Engineer: The target is a BACON domain-containing protein, with this sequence: MAEISITTKLEELKVLFNQMKEVYYVSKVNSDLATLAAFDMELPVLSDGVTFDTGAADVSKIKLTTGATWTSVANAGDSDIQFQVPSVAGKINDLLLNKKAETVTMTTTIDGETYEGEGYNIEPKKVTGGLFMRSEDRQTALFLPNIEGYSNLVSEQDKPGYFNVSVSPLNDAKGASIYILRKKASD

The starting design is a 69-residue minibinder: SKEERKKELIKEMGITEKEFEEKLKRYKEMMKDANPNDPNIKLLKKYYKENKDEFTPSIKIIILILESL

Folding the sequences together gives this model.
């Protein structure tokens, strides 16, 4: 049986988040993973997976203070968990897209060519709730019971449209913001 | 074939066939309103064909569903 005691360091968290390929969302803040019956939705993430971003200014200050180290310590409130979700389904759009604007359409003709499309509200959508993440091999998981942040729609040339989701882990009712979990070995 | 792709995906994800079918059911419900003529869906299908090794298992499940529309 393997049980991991993980010392929380920014460097280790970055590695752990980069391993996360499955993301599940629950709308209720401070859900208890041990008794949670179901997640509201899986958020399918694009190939880069999940990143843990601490901001350039904080990294520079830490490097200057400690000399040669590339490791950093995230300041409270400065850390973001980021991932991208393709804009492919209504339930994903309901969660991640600002619904203040109704779907609008446009048809126009330019130089004899007709174009048809949809309008979008690009105002960022506030995201709250919790996230559960698992690595590709399902040996490691992260649970963030209390997240707050924003989602915005991105459209790049020659790529499918996607939501860029950026959230901060906040403390839950027990004073933890990130639970680092490892699958227990079967007997 | 779709059956072969399902089997490969189950192996890649390291889950049981039952767990995969439950996940597939949740994705189908999530995507029940998806419009197959949506340009973003067509673009995703094209991008997937050109970049298959760059997608997570979750996205591969979405592609399986979209190809049935």
């Amino acid at each position: 049986m393997a049980e991991i005691s993980i010392t929380t360091k920014l460097e280790e968290l970055k590695v752990l988040f980069n391993q996360m390929k499955e993301v599940y969302y629950v709308s209720k803040v401070n859900s208890d993973l041990a008794t949670l019956a179901a997640f509201d939705m899986e958020l399918p993430v694009l190939s880069d997976g999940v990143t843990f971003d601490t901001g350039a200014a904080d990294v520079s200050k830490i490097k200057l203070t400690t000399g040669a180290t590339w490791t950093s310590v995230a300041n409270a409130g400065d850390s973001d968990i980021q991932f991208q979700v393709p804009s492919v389904a209504g339930k994903i759009n309901d969660l991640l897209l600002n619904k203040k604007a109704e779907t609008v359409t446009m048809t126009t003709t330019i130089d004899g060519e007709t174009y048809e499309g949809e309008g979008y509200n690009i105002e960022p959508k506030k995201v709250t709730g919790g996230l559960f993440m698992r690595s590709e091999d399902r040996q490691t998981a992260l649970f963030l019971p209390n997240i707050e942040g924003y989602s915005n729609l991105v459209s790049e040339q020659d790529k499918p449209g996607y939501f860029n989701v950026s959230v901060s882990p906040l403390n839950d009712a027990k004073g933890a913001s990130i639970y680092i979990l490892r699958k227990k070995a079967s007997d | 074939s779709k059956e072969e792709r399902k089997k490969e995906l189950i192996k890649e994800m390291g889950i049981t066939e039952k767990e995969f079918e439950e996940k597939l059911k949740r994705y189908k419900e999530m995507m029940k309103d998806a419009n197959p003529n949506d340009p973003n869906i067509k673009l995703l299908k094209k991008y997937y064909k050109e970049n298959k090794d760059e997608f997570t298992p979750s996205i591969k499940i979405i592609i399986l569903i979209l190809e049935s529309l």

How does it sit on the target?

Analyst: The binder is helical, and the prediction finds no settled place for it on the target. Every structure and binding effect here is computed by a model that predicts and scores interfaces, and none is measured.

Engineer: What does Leu43→Asp do, in the binder's third helix?

Analyst: Leu43 has no reliable contacts to describe. The variant is predicted to bind worse, and its placement is also uncertain, so contacts cannot explain why. The starting sequence remains the working design.

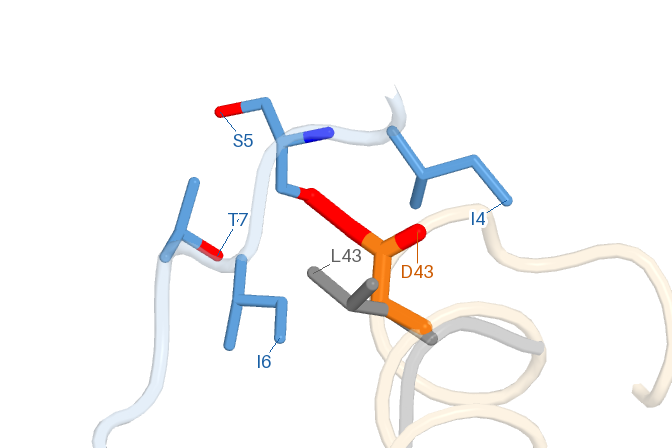
Leu43→Asp with the starting binder laid onto the variant's pose, showing the old side chain in gray, the new one in orange and target Ile4, Ser5, Ile6 and Thr7 in blue. Only one of the repeated predictions is pictured each time, with dashes for its possible hydrogen bonds; the text follows the consensus of the predictions, so the two can differ.

Engineer: And Leu43→Phe, together with Ile15→Trp in a loop?

Analyst: Neither old residue has a defined partner. The pair is predicted to be neutral and is not kept. With both aromatic rings added, the binder still has no dependable position.

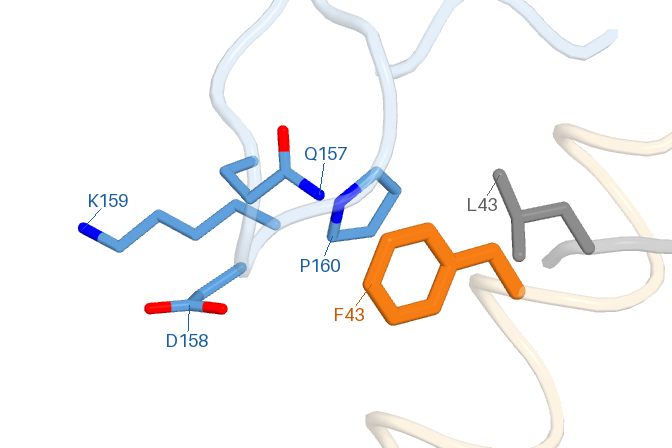
Leu43→Phe with target Gln157, Asp158, Lys159 and Pro160.

Engineer: What about Lys23→Leu in helix 2 with Ile59→Val in helix 4?

Analyst: Again there are no trustworthy contacts to start from. Predicted affinity is lower. The variant removes a charge and shortens a hydrophobic side chain, but it remains unplaced, and neither substitution can be singled out.

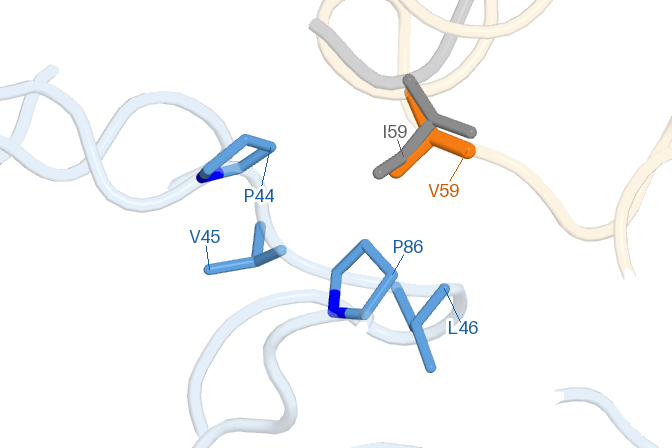
Ile59→Val with target Pro44, Val45, Leu46 and Pro86.

Engineer: Suppose helix 4 takes both Ser58→Pro and Ile62→Val.

Analyst: Neither the serine nor the isoleucine has an assignable contact. This variant is predicted to bind better and becomes the working design. The binder now adopts a definite pose, with its Pro58 and Val62 both resting on target Pro44. Compact nonpolar side chains may let the helix settle against that ring, though either substitution could be responsible.

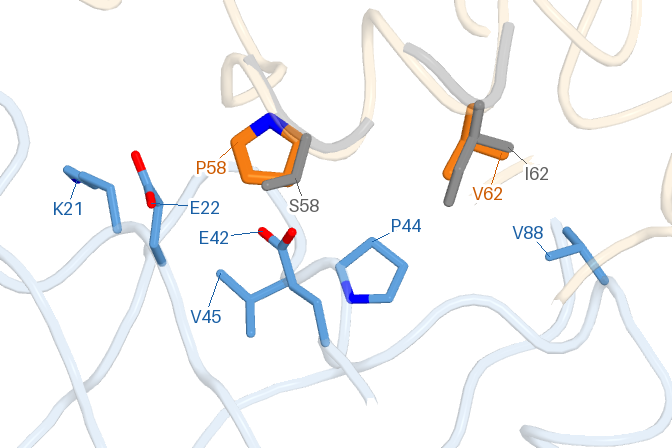
Ser58→Pro and Ile62→Val with target Lys21, Glu22, Glu42, Pro44, Val45 and Val88.

Engineer: In that pose, what does Ile59→Leu do?

Analyst: Binder Ile59 lies against a hydrophobic patch of target Pro44, Val45, Leu46 and Pro86. The substitution is predicted to be tolerated, without a gain, so isoleucine stays. Leucine reaches only Leu46 and Pro86 of that patch, but presumably supplies comparable nonpolar packing.

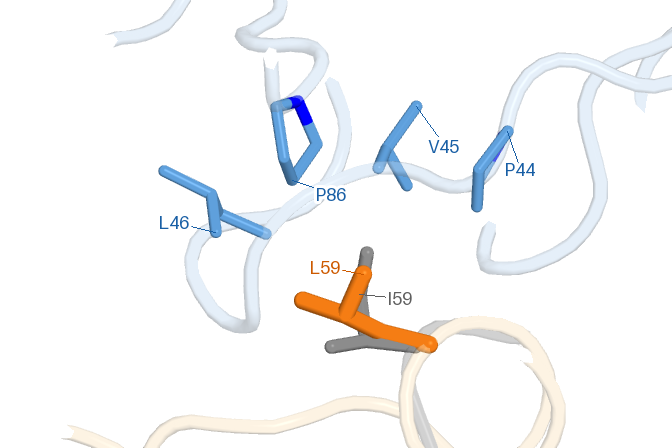
Ile59→Leu with target Pro44, Val45, Leu46 and Pro86.

Engineer: How about reversing a charge with Lys23→Glu?

Analyst: Binder Lys23 forms salt bridges with target Glu22 and Glu42 and a hydrogen bond to target Tyr24. The reversal is predicted to be harmless, though it is not adopted. Glutamate keeps the hydrogen bond and sits near both acids, but it also pairs with target Arg138, which may offset the repulsion. Elsewhere, binder Pro58 gains contact with target Lys21 and Glu22, and binder Arg26 approaches the like-charged target Arg134.

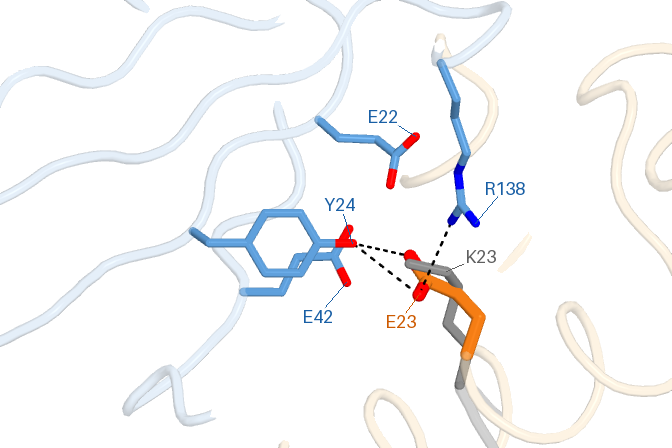
Lys23→Glu with target Glu22, Tyr24, Glu42 and Arg138.

Engineer: What happens with Phe55→Tyr, in the loop before helix 4?

Analyst: The phenylalanine only grazes target Leu46. Predicted affinity is about the same, and the working design stands. Tyrosine brushes target Leu46 and Ser47, probably too lightly for its hydroxyl to matter. Binder Met30 also gains a backbone hydrogen bond with target Lys91, while binder Met31 shifts from target Ala89 to Val88.

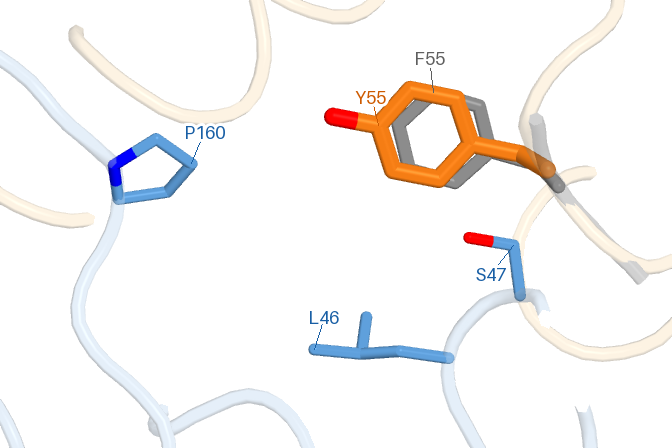
Phe55→Tyr with target Leu46, Ser47 and Pro160.

Engineer: And replacing two tyrosines, Tyr27→Met in helix 2 and Tyr47→Leu in helix 3?

Analyst: Binder Tyr27 leans on target Glu42 and hydrogen-bonds to it, while binder Tyr47 lies against target Lys159 and Pro160. The pair is predicted to be severely damaging, and the binder loses its defined position. One or both flat rings may provide a fit that the aliphatic replacements cannot.

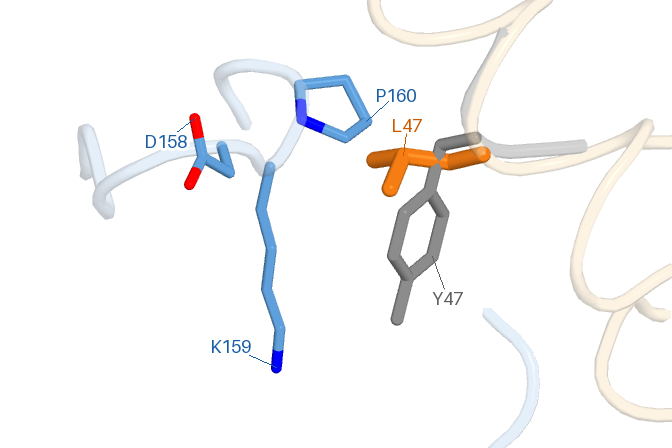
Tyr47→Leu, with the variant laid onto the earlier pose, beside target Asp158, Lys159 and Pro160.

Engineer: What of Tyr27→Arg with Leu43→Ile?

Analyst: The tyrosine has those same contacts with target Glu42, and the leucine sits against the target loop of Asp158, Lys159 and Pro160. Predicted affinity is far lower, with no reliable pose left. Arginine could in principle pair with the glutamate, but may pack less well than a ring. Isoleucine's branching near the backbone could also disturb helix 3. The two effects cannot be separated.

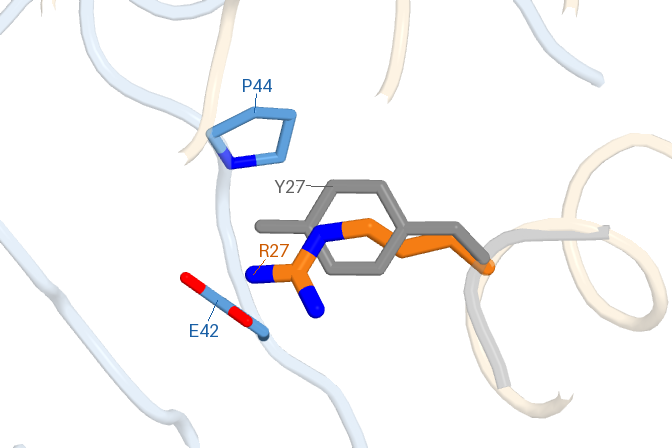
Tyr27→Arg, with the variant laid onto the earlier pose, beside target Glu42 and Pro44.

Engineer: How does Met30→Arg in helix 2 fare alongside Ala34→Asp in the following loop?

Analyst: The methionine touches target Met41, Pro44 and Ile92, and the alanine just reaches target Val88. This variant is predicted to be strongly deleterious, and its placement becomes uncertain. Both substitutions put charges where the neighbours are nonpolar, which is a plausible cause.

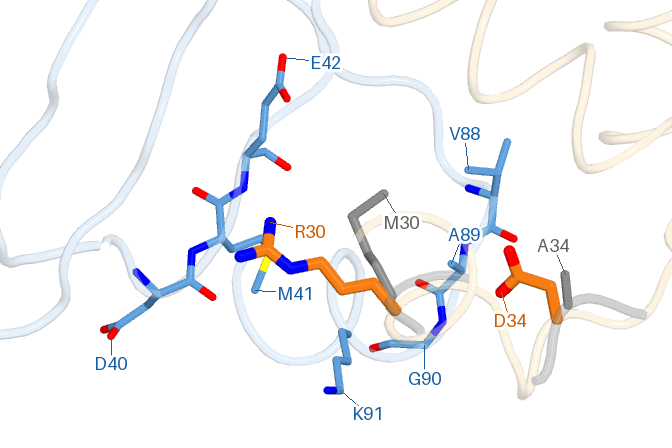
Met30→Arg and Ala34→Asp, with the variant laid onto the earlier pose, beside target Asp40 to Glu42 and Val88 to Lys91.

Engineer: What about Tyr27→Phe combined with Pro58→Ser?

Analyst: Binder Tyr27 offers its ring and hydroxyl to target Glu42, and binder Pro58 rests on target Pro44. The combination is predicted to be advantageous and becomes the working design. Binder Phe27 lies against both of those target residues. The restored Ser58 still touches target Pro44 and hydrogen-bonds to target Glu42, so it may take over the lost hydroxyl's role. Binder Arg26 also gains a hydrogen bond to the backbone of target Phe39. Neither substitution earns sole credit, but the pose evidently does not need the binder's proline here.

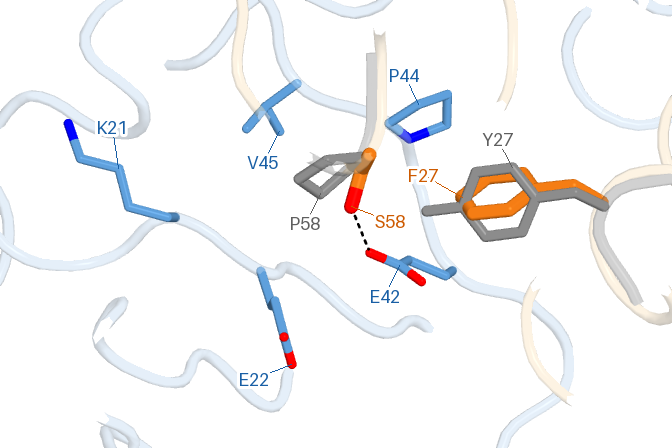
Pro58→Ser and Tyr27→Phe with target Lys21, Glu22, Glu42, Pro44 and Val45.

Engineer: What does Ile59→Leu do on this background?

Analyst: The isoleucine still contacts target Pro44, Val45, Leu46 and Pro86. The variant is predicted to bind far better and is carried forward as the working design. Leucine keeps all those partners except Val45. Binder Leu44 now reaches target Pro86, and the backbones of binder Asp53 and Glu54 hydrogen-bond to target Ser47, while binder Met30 and Ser58 leave target Pro44. Leucine seems to let the interface reseat. Since the same substitution is neutral with Tyr27 and Pro58 in the binder, its value appears to depend on one or both of those positions.

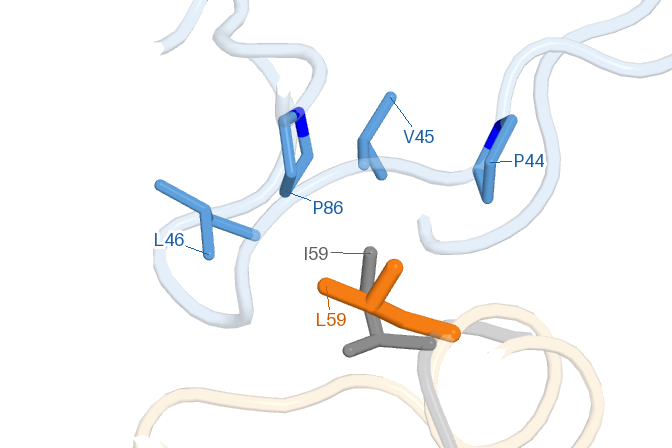
Ile59→Leu with target Pro44, Val45, Leu46 and Pro86.

Engineer: And Lys23→Tyr with Phe27→Arg?

Analyst: The lysine bridges to target Glu22 and Glu42, hydrogen-bonds to target Tyr24 and sits near target Arg138. The phenylalanine covers target Glu42 and Pro44. Replacing both is predicted to be very harmful, and no dependable pose survives. Every variant lacking a ring at binder position 27 fares this way, which suggests the ring matters, although each carries a second substitution.

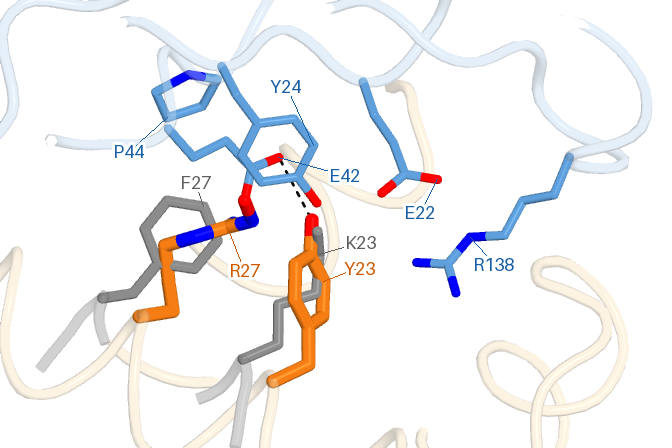
Lys23→Tyr and Phe27→Arg with target Glu22, Tyr24, Glu42, Pro44 and Arg138.

Engineer: What comes of the loop substitution Asp33→Glu with Tyr47→Arg?

Analyst: The aspartate skims target Ala89, and the tyrosine rests on target Pro160. Predicted affinity is lower, though the pose holds. Binder Glu33 has no consistent partner, and binder Arg47 still meets target Pro160. Binder Asn40 and Leu59 even gain contacts with target Gly161 and Val45, respectively. The contacts do not clearly explain the decline; perhaps an aromatic face suits proline better than a flexible, charged chain does.

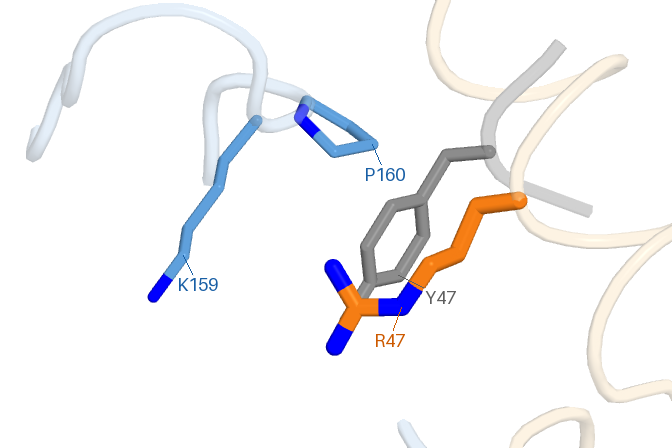
Tyr47→Arg with target Lys159 and Pro160.

Engineer: How about Leu44→Thr in helix 3 and Thr56→Arg in the loop after it?

Analyst: Binder Leu44 spans target Pro86 and Pro160. Binder Thr56 nestles against target Val45 and Ser47 and hydrogen-bonds to that valine's backbone. The variant is predicted to bind far worse and cannot be placed reliably. Threonine may be too short and polar to span the prolines, or arginine too large for the loop's close approach.

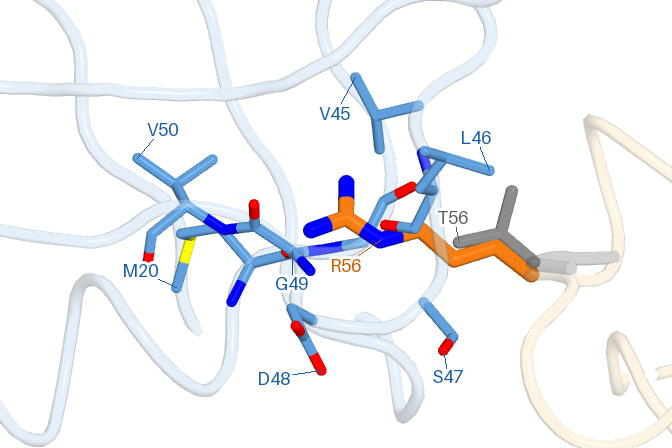
Thr56→Arg, with the variant laid onto the earlier pose, beside target Met20, Lys21 and Val45 to Val50.

Engineer: What does Ser58→Trp do alone?

Analyst: The serine hydrogen-bonds to target Glu42. Tryptophan is predicted to be highly damaging, leaving the binder without a settled position. Its bulky ring probably cannot fit a space that accommodates serine or proline.

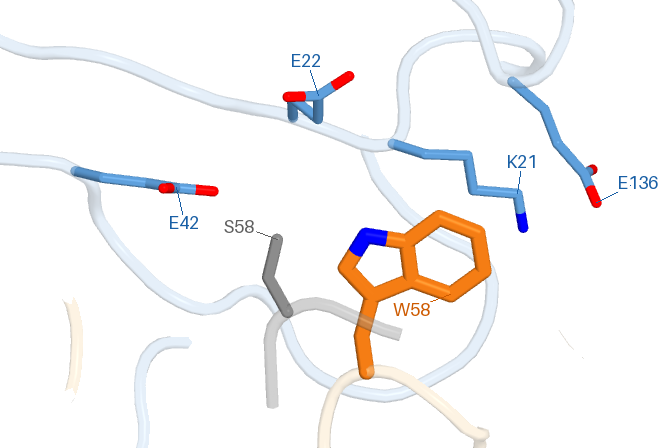
Ser58→Trp with target Lys21, Glu22, Glu42 and Glu136.

Engineer: And Ser58→Asn?

Analyst: The starting contact is the same bond to target Glu42. Predicted affinity is much lower. Asparagine keeps that bond, but binder Arg26 loses its hydrogen bond to the backbone of target Asp40, and binder Leu43 and Leu44 lose contact with target Asp158 and Pro86, respectively. Even modest extra bulk seems to shift the binder enough to loosen contacts elsewhere.

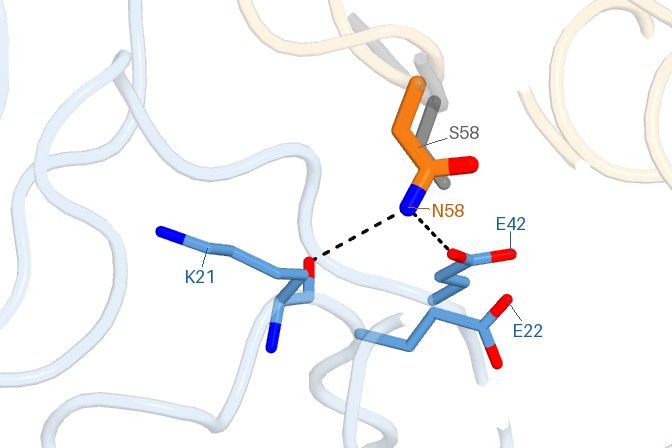
Ser58→Asn with target Lys21, Glu22 and Glu42.

Engineer: Which design comes out best overall?

Analyst: The working design carrying Tyr27→Phe, Ile59→Leu and Ile62→Val, with position 58 back at serine. It is predicted to bind far better than the start, and its interface is modelled with confidence. Its sequence is: SKEERKKELIKEMGITEKEFEEKLKRFKEMMKDANPNDPNIKLLKKYYKENKDEFTPSLKIVILILESL

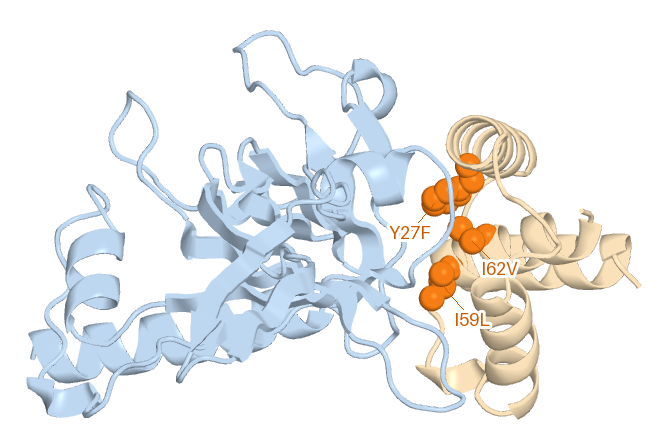
The whole final complex, with the target in pale blue, the binder in pale orange and the side chains that differ from the start as orange spheres.

Engineer: So what does this target want from a binder?

Analyst: The predictions favor nonpolar packing around the target's prolines. Binder Phe27, Leu59 and Val62 gather on target Pro44, with that leucine extending to target Leu46 and Pro86. Binder Leu43, Leu44 and Tyr47 cover target Pro160, and binder Met30 lies against target Lys91 and Ile92.

Polar contacts surround this packing. A small serine at binder position 58 bonds to target Glu42, the binder's Asp53, Glu54 and Thr56 hold the target's Val45 to Ser47 loop, and binder Arg26 and Asn40 bond to target backbone. Binder position 23 faces mixed charges and accepts lysine or glutamate.

The predictions argue against asparagine or tryptophan at binder position 58. Less certainly, because the substitutions come in pairs, they disfavor losing the binder's rings at 27 and 47, putting arginine at 30 or 56, and shortening its Leu44. They favor leucine at 59 when the binder also has an aromatic Phe27 and a small, hydrogen-bonding Ser58.